Researcher: The target is a BLUF domain-containing protein from Comamonadaceae, with this sequence: MPPLREVLYISLLATDQSTTVVGQIVTLARARNLRDGITGLLVFDGMRFCQHLEGPPAAVQALLARLEADPRHVALRVLYDGVLAQRRYQRFEMGLAEVDVHEDLVDVDALDGRAALEYFIALRSRFDISG

The starting design is a 78-residue minibinder: SPEIRRQMRINREFVRLFVQFFRRLYELKAAGELTDEGIEALKAEYLKKFQEYAKASNSEVPPQLQQQFDFFARIVKQ

Co-folded model of the target and the binder:
């Protein structure tokens, strides 16, 4: 089996966009990722997206290109990009981060590389994951 | 700021409702109930949830909510 690629990025919902755009992004991503063999977790805190993606390298590259070209979010920054031997996620999931008690995605954004990746993975139990 | 945090909470809750609606559509499909009647019943249920939260949070339902529901249903039918 060829190796997998994993990417962690963070970005901001563009200020001229409504929550219906977030719903569209999640809906389209879920269907497309299932088809393309991409699994992972997209987290939204009401302003920031943070997404951990894993899958075939070409599929991950194509998805990154679409994300970078998508004007519905801004300030996209890749925090980690590397080779992955086996999947961490069974499917593509969406999660919501708390903002009143913790600033989890702010804390992820303050890190880079493997530190950011490991911190994000450790936070999974704190996110409100639906489905 | 407090106003930004308030808007973030509202944004999160509306996104949570959209994600739940989308999940419920797949449940209908798995049960063989992704029919016009099943979809309209689910839309009515979730319109009420959006309206109740908008009222409770002194906000407005997202624009084009019904169009978004129909978009989700079309994606799931594929």
């Amino acid at each position: 089996m060829p190796p997998l690629r994993e990417v962690l990025y963070i970005s901001l919902l563009a200020t001229d966009q409504s929550t219906t755009v977030v719903g569209q992004i999640v809906t389209l991503a879920r269907a497309r990722n299932l088809r393309d063999g991409i699994t992972g977790l997209l987290v939204f805190d009401g302003m920031r997206f943070c997404q951990h993606l894993e899958g075939p390298p070409a599929a991950v590259q194509a998805l990154l290109a679409r994300l970078e070209a998508d004007p519905r979010h801004v300030a996209l920054r890749v925090l980690y990009d590397g080779v992955l031997a086996q999947r961490r996620y069974q499917r593509f999931e969406m999660g919501l981060a708390e903002v009143d008690v913790h600033e989890d995605l702010v804390d992820v954004d303050a890190l880079d590389g493997r530190a950011a990746l490991e911190y994000f993975i450790a936070l999974r139990s704190r996110f409100d994951i639906s489905g | 700021s407090p106003e930004i945090r308030r808007q973030m909470r509202i944004n999160r809750e509306f996104v949570r409702l959209f994600v739940q609606f989308f999940r419920r559509l797949y449940e209908l499909k798995a049960a063989g109930e992704l029919t016009d009647e099943g979809i309209e019943a689910l839309k009515a249920e979730y319109l009420k949830k959006f309206q109740e939260y908008a009222k409770a949070s002194n906000s407005e339902v997202p624009p084009q909510l019904q169009q978004q529901f129909d978009f989700f249903a079309r994606i799931v039918k594929q």

How does it sit?

Modeller: All structures and binding effects here are computed, not measured, and may be mistaken. The binder's helix 1 runs from the target's acidic loops, around D45 and E98 to E103, across strand residues F44 and L96, to the target helix spanning T19 to A31. Binder helix 3 also lies against that helix.

Researcher: What does F71->W do to the binder?

Modeller: F71, on helix 3, rests against target Q24 and L28. The substitution is predicted to be neutral and is not kept. Tryptophan holds those contacts and adds target T27, so extra ring surface seems to offer little here.

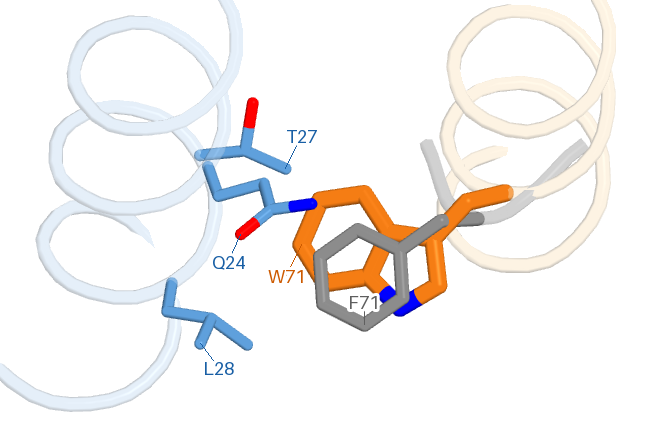
F71->W beside target Q24, T27 and L28, with the old side chain gray, the new one orange and target residues blue. Here and below, any dashes link polar atoms that lie close in one sampled model; only those that persist from model to model count as bonds in the text.

Researcher: And M8->Y?

Modeller: M8, on helix 1, nestles against target loop residues D45, G46, M47 and V99. This candidate scores below the parent sequence, still the starting design. It has no reliable placement, but a rigid ring may fit these loops less well than a flexible chain.

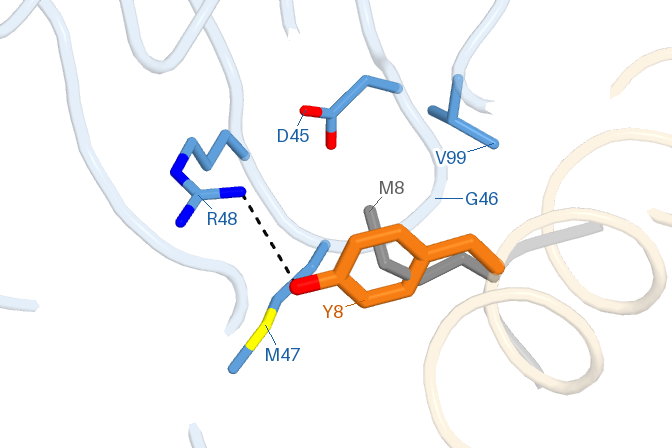
M8->Y with target D45, G46, M47, R48 and V99.

Researcher: What about N11->Y + F72->Q?

Modeller: N11, on helix 1, touches target T19, F44 and G46 and hydrogen-bonds to the G46 backbone. F72, on helix 3, covers target G23 and T27. The pair is expected to reduce affinity greatly. No dependable bound arrangement emerges; crowding at 11, lost nonpolar contact at 72, or both could be responsible.

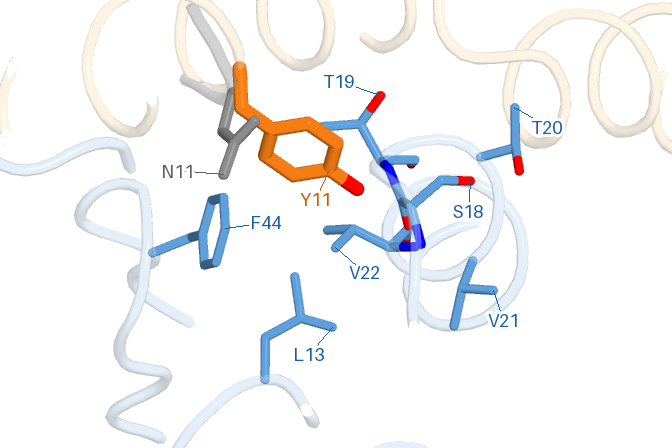
N11->Y laid onto the parent's pose, near target S18, T19, V22 and F44.

Researcher: And N11->K alone?

Modeller: This also replaces the asparagine bonded to target G46, and it is predicted to be strongly deleterious. The binder cannot be placed with confidence. Lysine is probably too long for the niche, and its charge would be costly to bury.

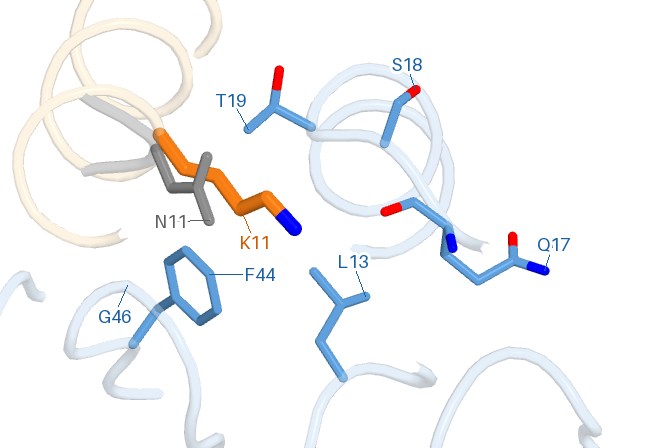
N11->K laid onto the parent's pose, near target Q17, T19, F44 and G46.

Researcher: How does F72->M fare?

Modeller: The ring being replaced lies over target G23 and T27. The substitution is expected to enhance affinity greatly, and this candidate becomes the parent sequence. Methionine touches the same residues, but its neighbors adjust. Binder Q68 trades its hydrogen bond with target Q24 for one to the G23 backbone, the backbone of binder P63 bonds to target T20, and binder V19 meets target S130. A slimmer, flexible side chain plausibly lets the helices settle together.

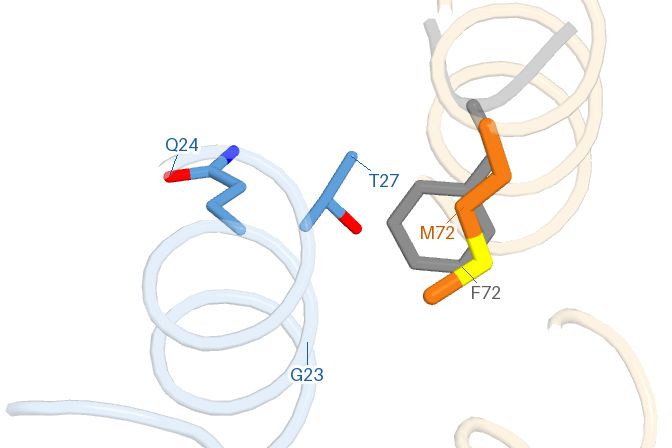
F72->M with target G23, Q24 and T27.

Researcher: What follows from F18->Q + R23->N?

Modeller: Both are on helix 1, where F18 now contacts target T19, T20 and G23, and R23 only grazes target S130. Together they are predicted to boost binding, and both carry forward. Q18 hydrogen-bonds to the target's T19 backbone and N23 to its R30, while binder R12 regains a bond to the target's A97 backbone. These bonds may outweigh some lost packing, including on target L96, though neither substitution can be credited alone.

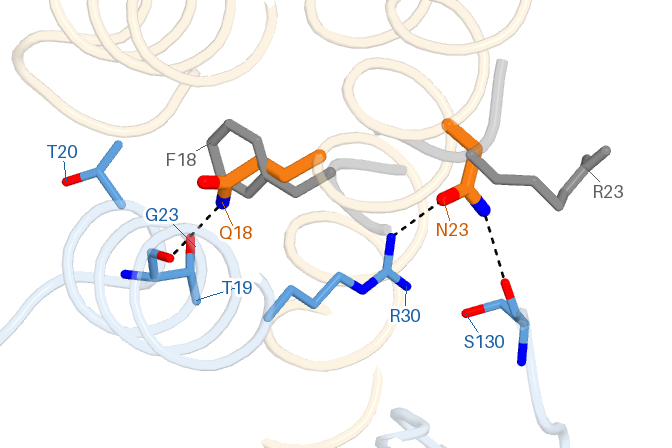
F18->Q + R23->N with target T19, T20, G23, R30 and S130.

Researcher: Consider R16->L + F71->Q.

Modeller: R16, on helix 1, leans on target L96 and forms a salt bridge with D128. F71 touches target Q24, T27 and L28. By the model, this candidate is less likely to bind. L16 keeps the L96 contact without the salt bridge, and Q71 only skims Q24 and L28. Either loss could account for the drop.

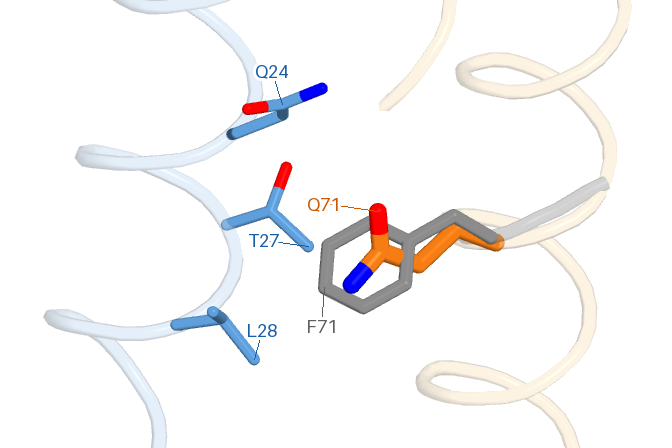
F71->Q with target Q24, T27 and L28.

Researcher: What about M8->V + V15->I?

Modeller: M8 lies against target D45, G46, M47 and V99, while V15, midway along helix 1, meets target T19, V22 and F44. The pair scores far below the parent sequence, and its position on the target is uncertain. Valine may be too short to reach the loops, or isoleucine too large for the hydrophobic patch.

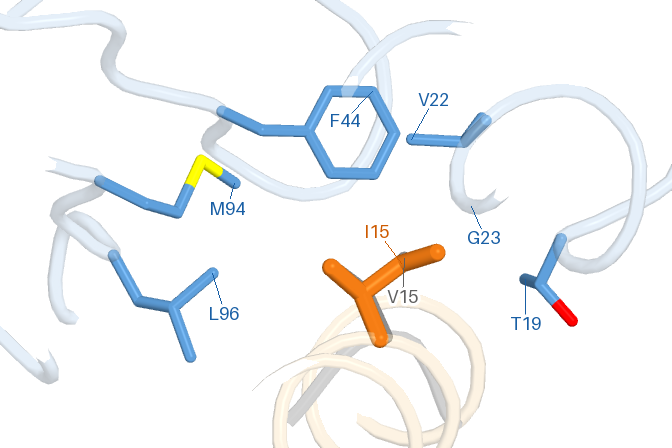
V15->I with target T19, V22, F44, M94 and L96.

Researcher: And R5->I + N11->S?

Modeller: R5, early in helix 1, touches target V99, bonds to its backbone and pairs with E103. N11 sits among target T19, F44 and G46. The combination is predicted to diminish binding. I5 retains only packing against V99, and S11 only against G46. Both positions lose polar interactions, so either might contribute.

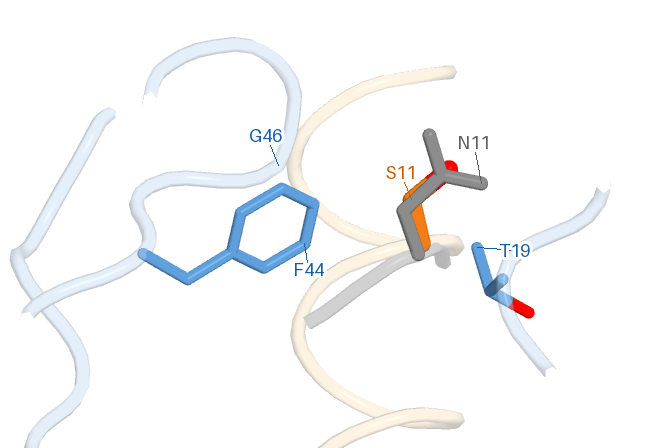
N11->S with target T19, F44 and G46.

Researcher: What happens with R12->T?

Modeller: R12, on helix 1, contacts target D45, A97 and E98 and bonds to the A97 backbone. Affinity is expected to stay about the same, and the parent sequence stands. Threonine touches only D45, but binder V15 regains target L96 and binder R16 forms a salt bridge with target E98, which may compensate.

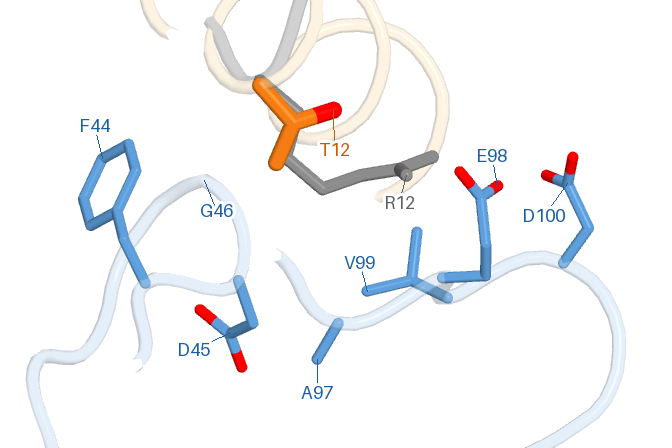
R12->T with target D45, A97, E98 and their neighbors.

Researcher: How about N11->Q?

Modeller: The original amide bonds to the target's G46 backbone, beside T19 and F44. The model makes this candidate much less likely to bind. Glutamine still touches T19 and G46 but loses the hydrogen bond and the F44 contact. One extra methylene apparently puts the same amide out of position.

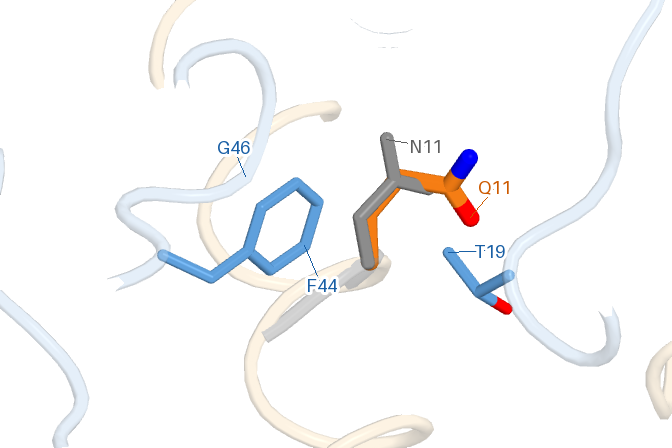
N11->Q with target T19, F44 and G46.

Researcher: And R12->E?

Modeller: This replaces the arginine lying against target D45, A97 and E98. It is expected to reduce affinity sharply, and no trustworthy pose results. Since uncharged threonine is tolerated, the likely cause is repulsion between glutamate and the target's acidic loops, more than the loss of arginine.

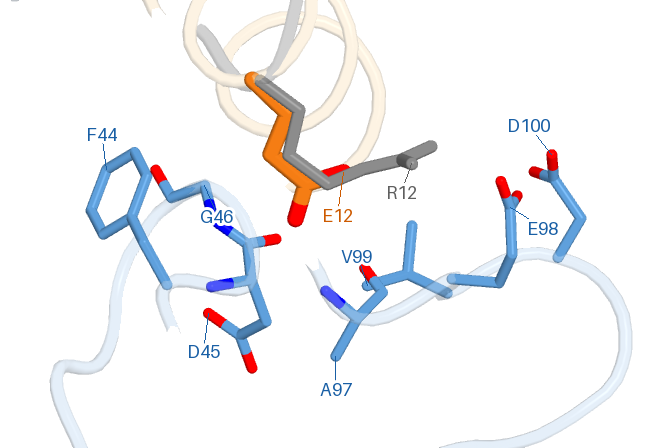
R12->E laid onto the parent's pose, near target D45, A97, E98 and D100.

Researcher: What does R16->V + P62->S do?

Modeller: R16 engages target L96 and D128, while P62, in the loop before helix 3, brushes target T19 and T20. The pair is predicted to be highly deleterious. V16 keeps L96 but loses the salt bridge. S62 hydrogen-bonds to target S18, which binder P63 no longer touches. Lost charge or a floppier loop could explain it, but their effects cannot be separated.

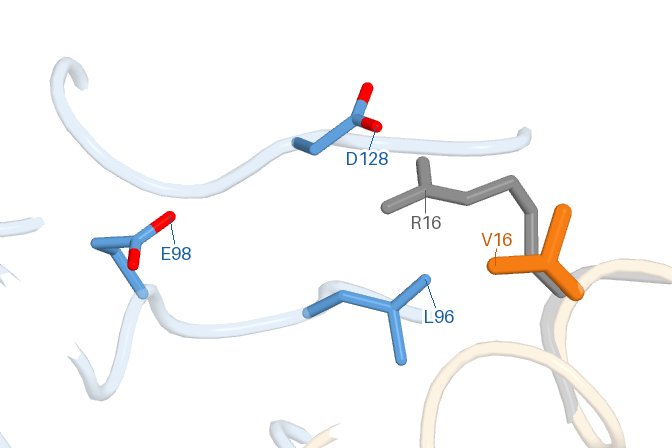
R16->V with target L96, E98 and D128.

Researcher: And F22->Y?

Modeller: F22, on helix 1, rests on target T27 and R30. The candidate scores about level with the parent sequence and is not adopted. Tyrosine makes the same contacts, so its hydroxyl appears to add little.

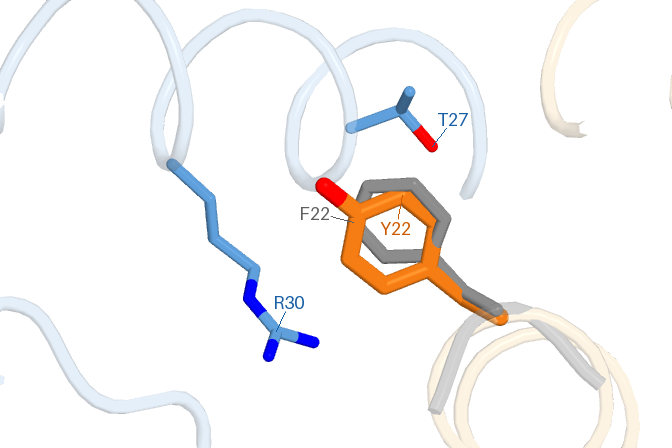
F22->Y with target T27 and R30.

Researcher: What about N11->S by itself?

Modeller: N11 has its contacts with target T19 and F44 and its bond to G46. Serine is predicted to diminish binding even with binder R5 intact. It touches only G46 and seems too short to make the bond. The penalty is milder than for glutamine or lysine, perhaps because a small residue avoids crowding.

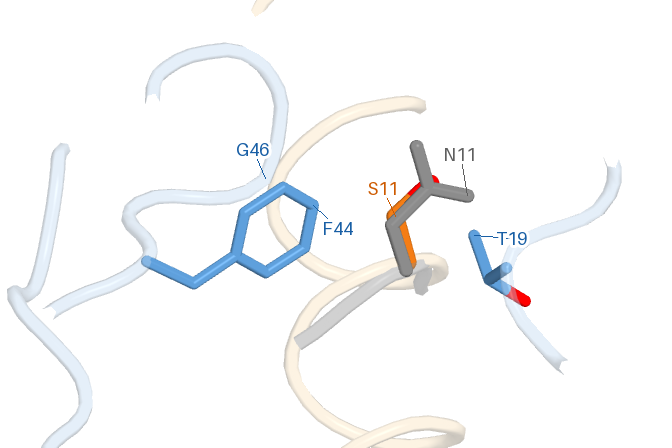
N11->S beside target T19, F44 and G46.

Researcher: How does Q68->L compare?

Modeller: Q68, on helix 3, touches target Q24 and bonds to the G23 backbone. The substitution is predicted to be beneficial and joins the parent sequence. Leucine spreads over target T20, G23 and Q24. Binder Q18 gains hydrogen bonds to target T19 and the G23 backbone, although binder N23 loses its bond to target R30. Nonpolar packing probably suits the shallow surface around this glycine.

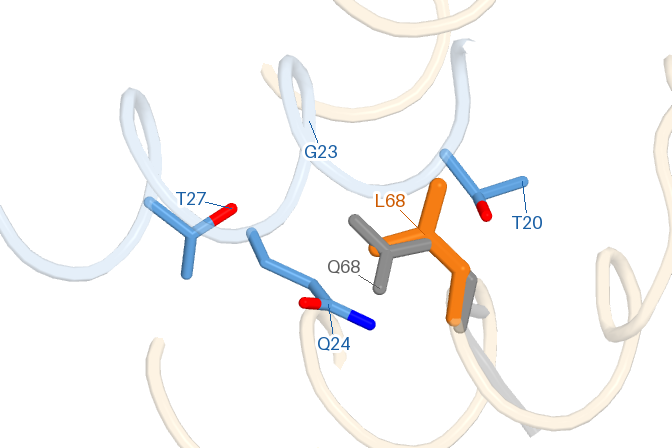
Q68->L with target T20, G23, Q24 and T27.

Researcher: And F14->Y?

Modeller: F14, on helix 1, now makes only glancing contact with target T19. The change is predicted to be neutral and is left out. Tyrosine is just as peripheral, which may be why it matters little, even though binder N23 recovers its bond to target R30.

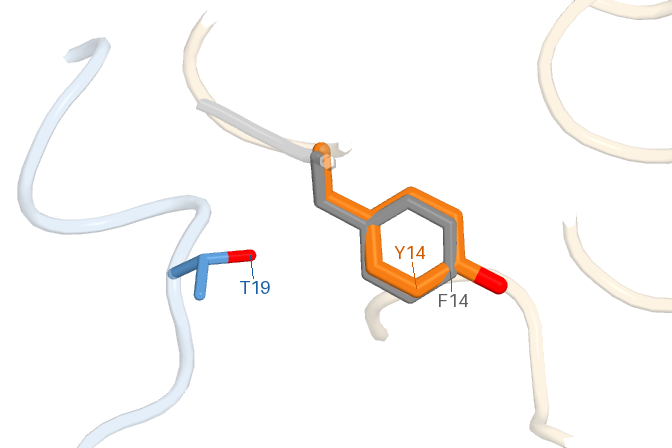
F14->Y with target T19.

Researcher: What about L68->F?

Modeller: L68 covers target T20, G23 and Q24. Phenylalanine there scores below the parent sequence, so leucine stays. The ring reaches the same residues, but the backbone of binder P63 loses its bond to target T20. The extra bulk may nudge that loop away.

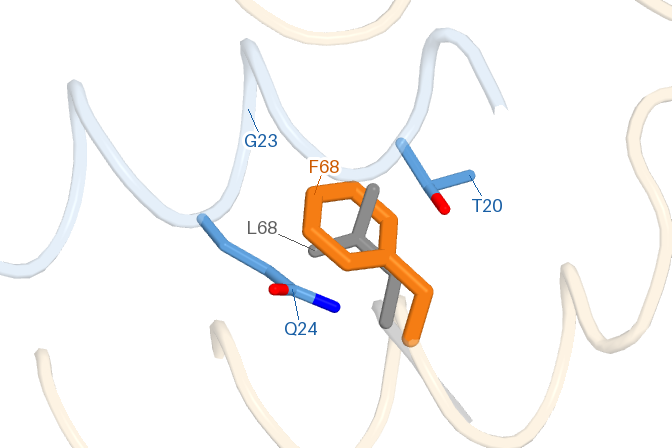
L68->F with target T20, G23 and Q24.

Researcher: And M8->R + F22->L?

Modeller: M8 contacts target D45, G46, M47 and V99, and F22 now meets target V26, T27 and R30. The pair is expected to enhance affinity, and both are kept. R8 still lies along G46, M47 and V99, while forming salt bridges with target D45 and E103 and a hydrogen bond to the D45 backbone. L22 preserves the ring's contacts. A long, flexible cation plausibly suits these acidic loops despite the like charge of nearby target R48, but no candidate isolates either substitution.

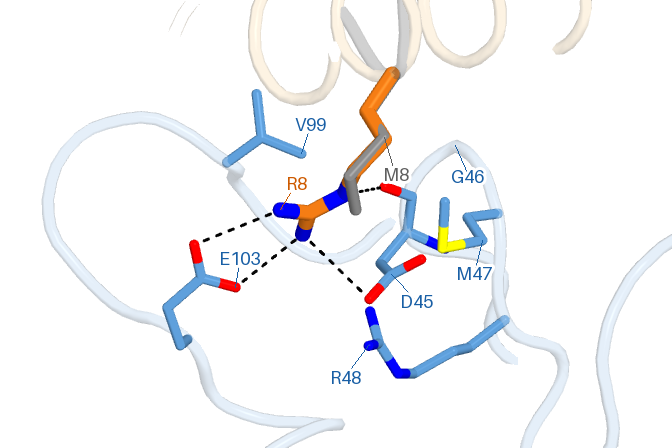
M8->R with target D45, G46, M47, R48, V99 and E103.

Researcher: Which design ranks highest overall?

Modeller: That one, which scores far above the start and has a confidently predicted interface. It carries M8->R + F18->Q + F22->L + R23->N + Q68->L + F72->M: SPEIRRQRRINREFVRLQVQFLNRLYELKAAGELTDEGIEALKAEYLKKFQEYAKASNSEVPPQLQQLFDFMARIVKQ

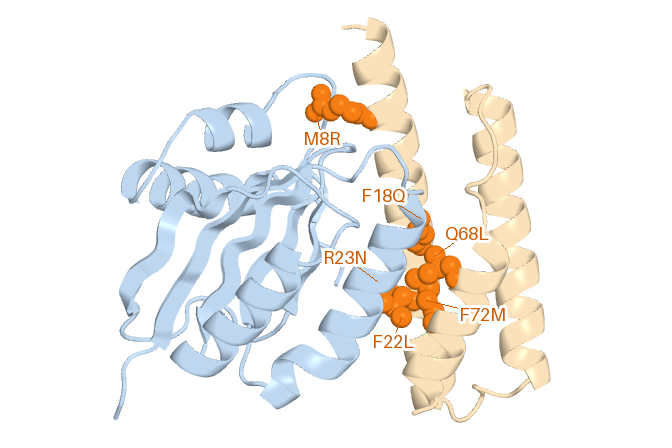
The whole final complex, with the target pale blue, the binder pale orange and side chains that differ from the start as orange spheres.

Researcher: So what does this target want from a binder?

Modeller: Facing the target's acidic loops, the predictions favor a positive stretch of helix 1, with arginines at binder positions 5, 8, 9, 12 and 16. Position 12 tolerates threonine, and the evidence for arginine at 5, 8 and 16 comes from paired substitutions. The clearest preference is asparagine at 11, whose length suits a bond to the target's G46 backbone. Nearby, binder V15 covers the patch around target F44.

Along the target helix, the predictions favor methionine at binder position 72, leucine at 68 and probably an aromatic ring at 71. Position 22 accepts leucine or a ring, and hydrogen-bonding amides at 18 and 23 are favored as a pair.

They argue against longer or shorter replacements for binder N11, negative charge at 12, tyrosine at 8, and phenylalanine at 68 or 72. Valine at 8, isoleucine at 15, nonpolar residues at 16, glutamine at 71 and loss of P62 also call for caution, though each is disfavored only in combination.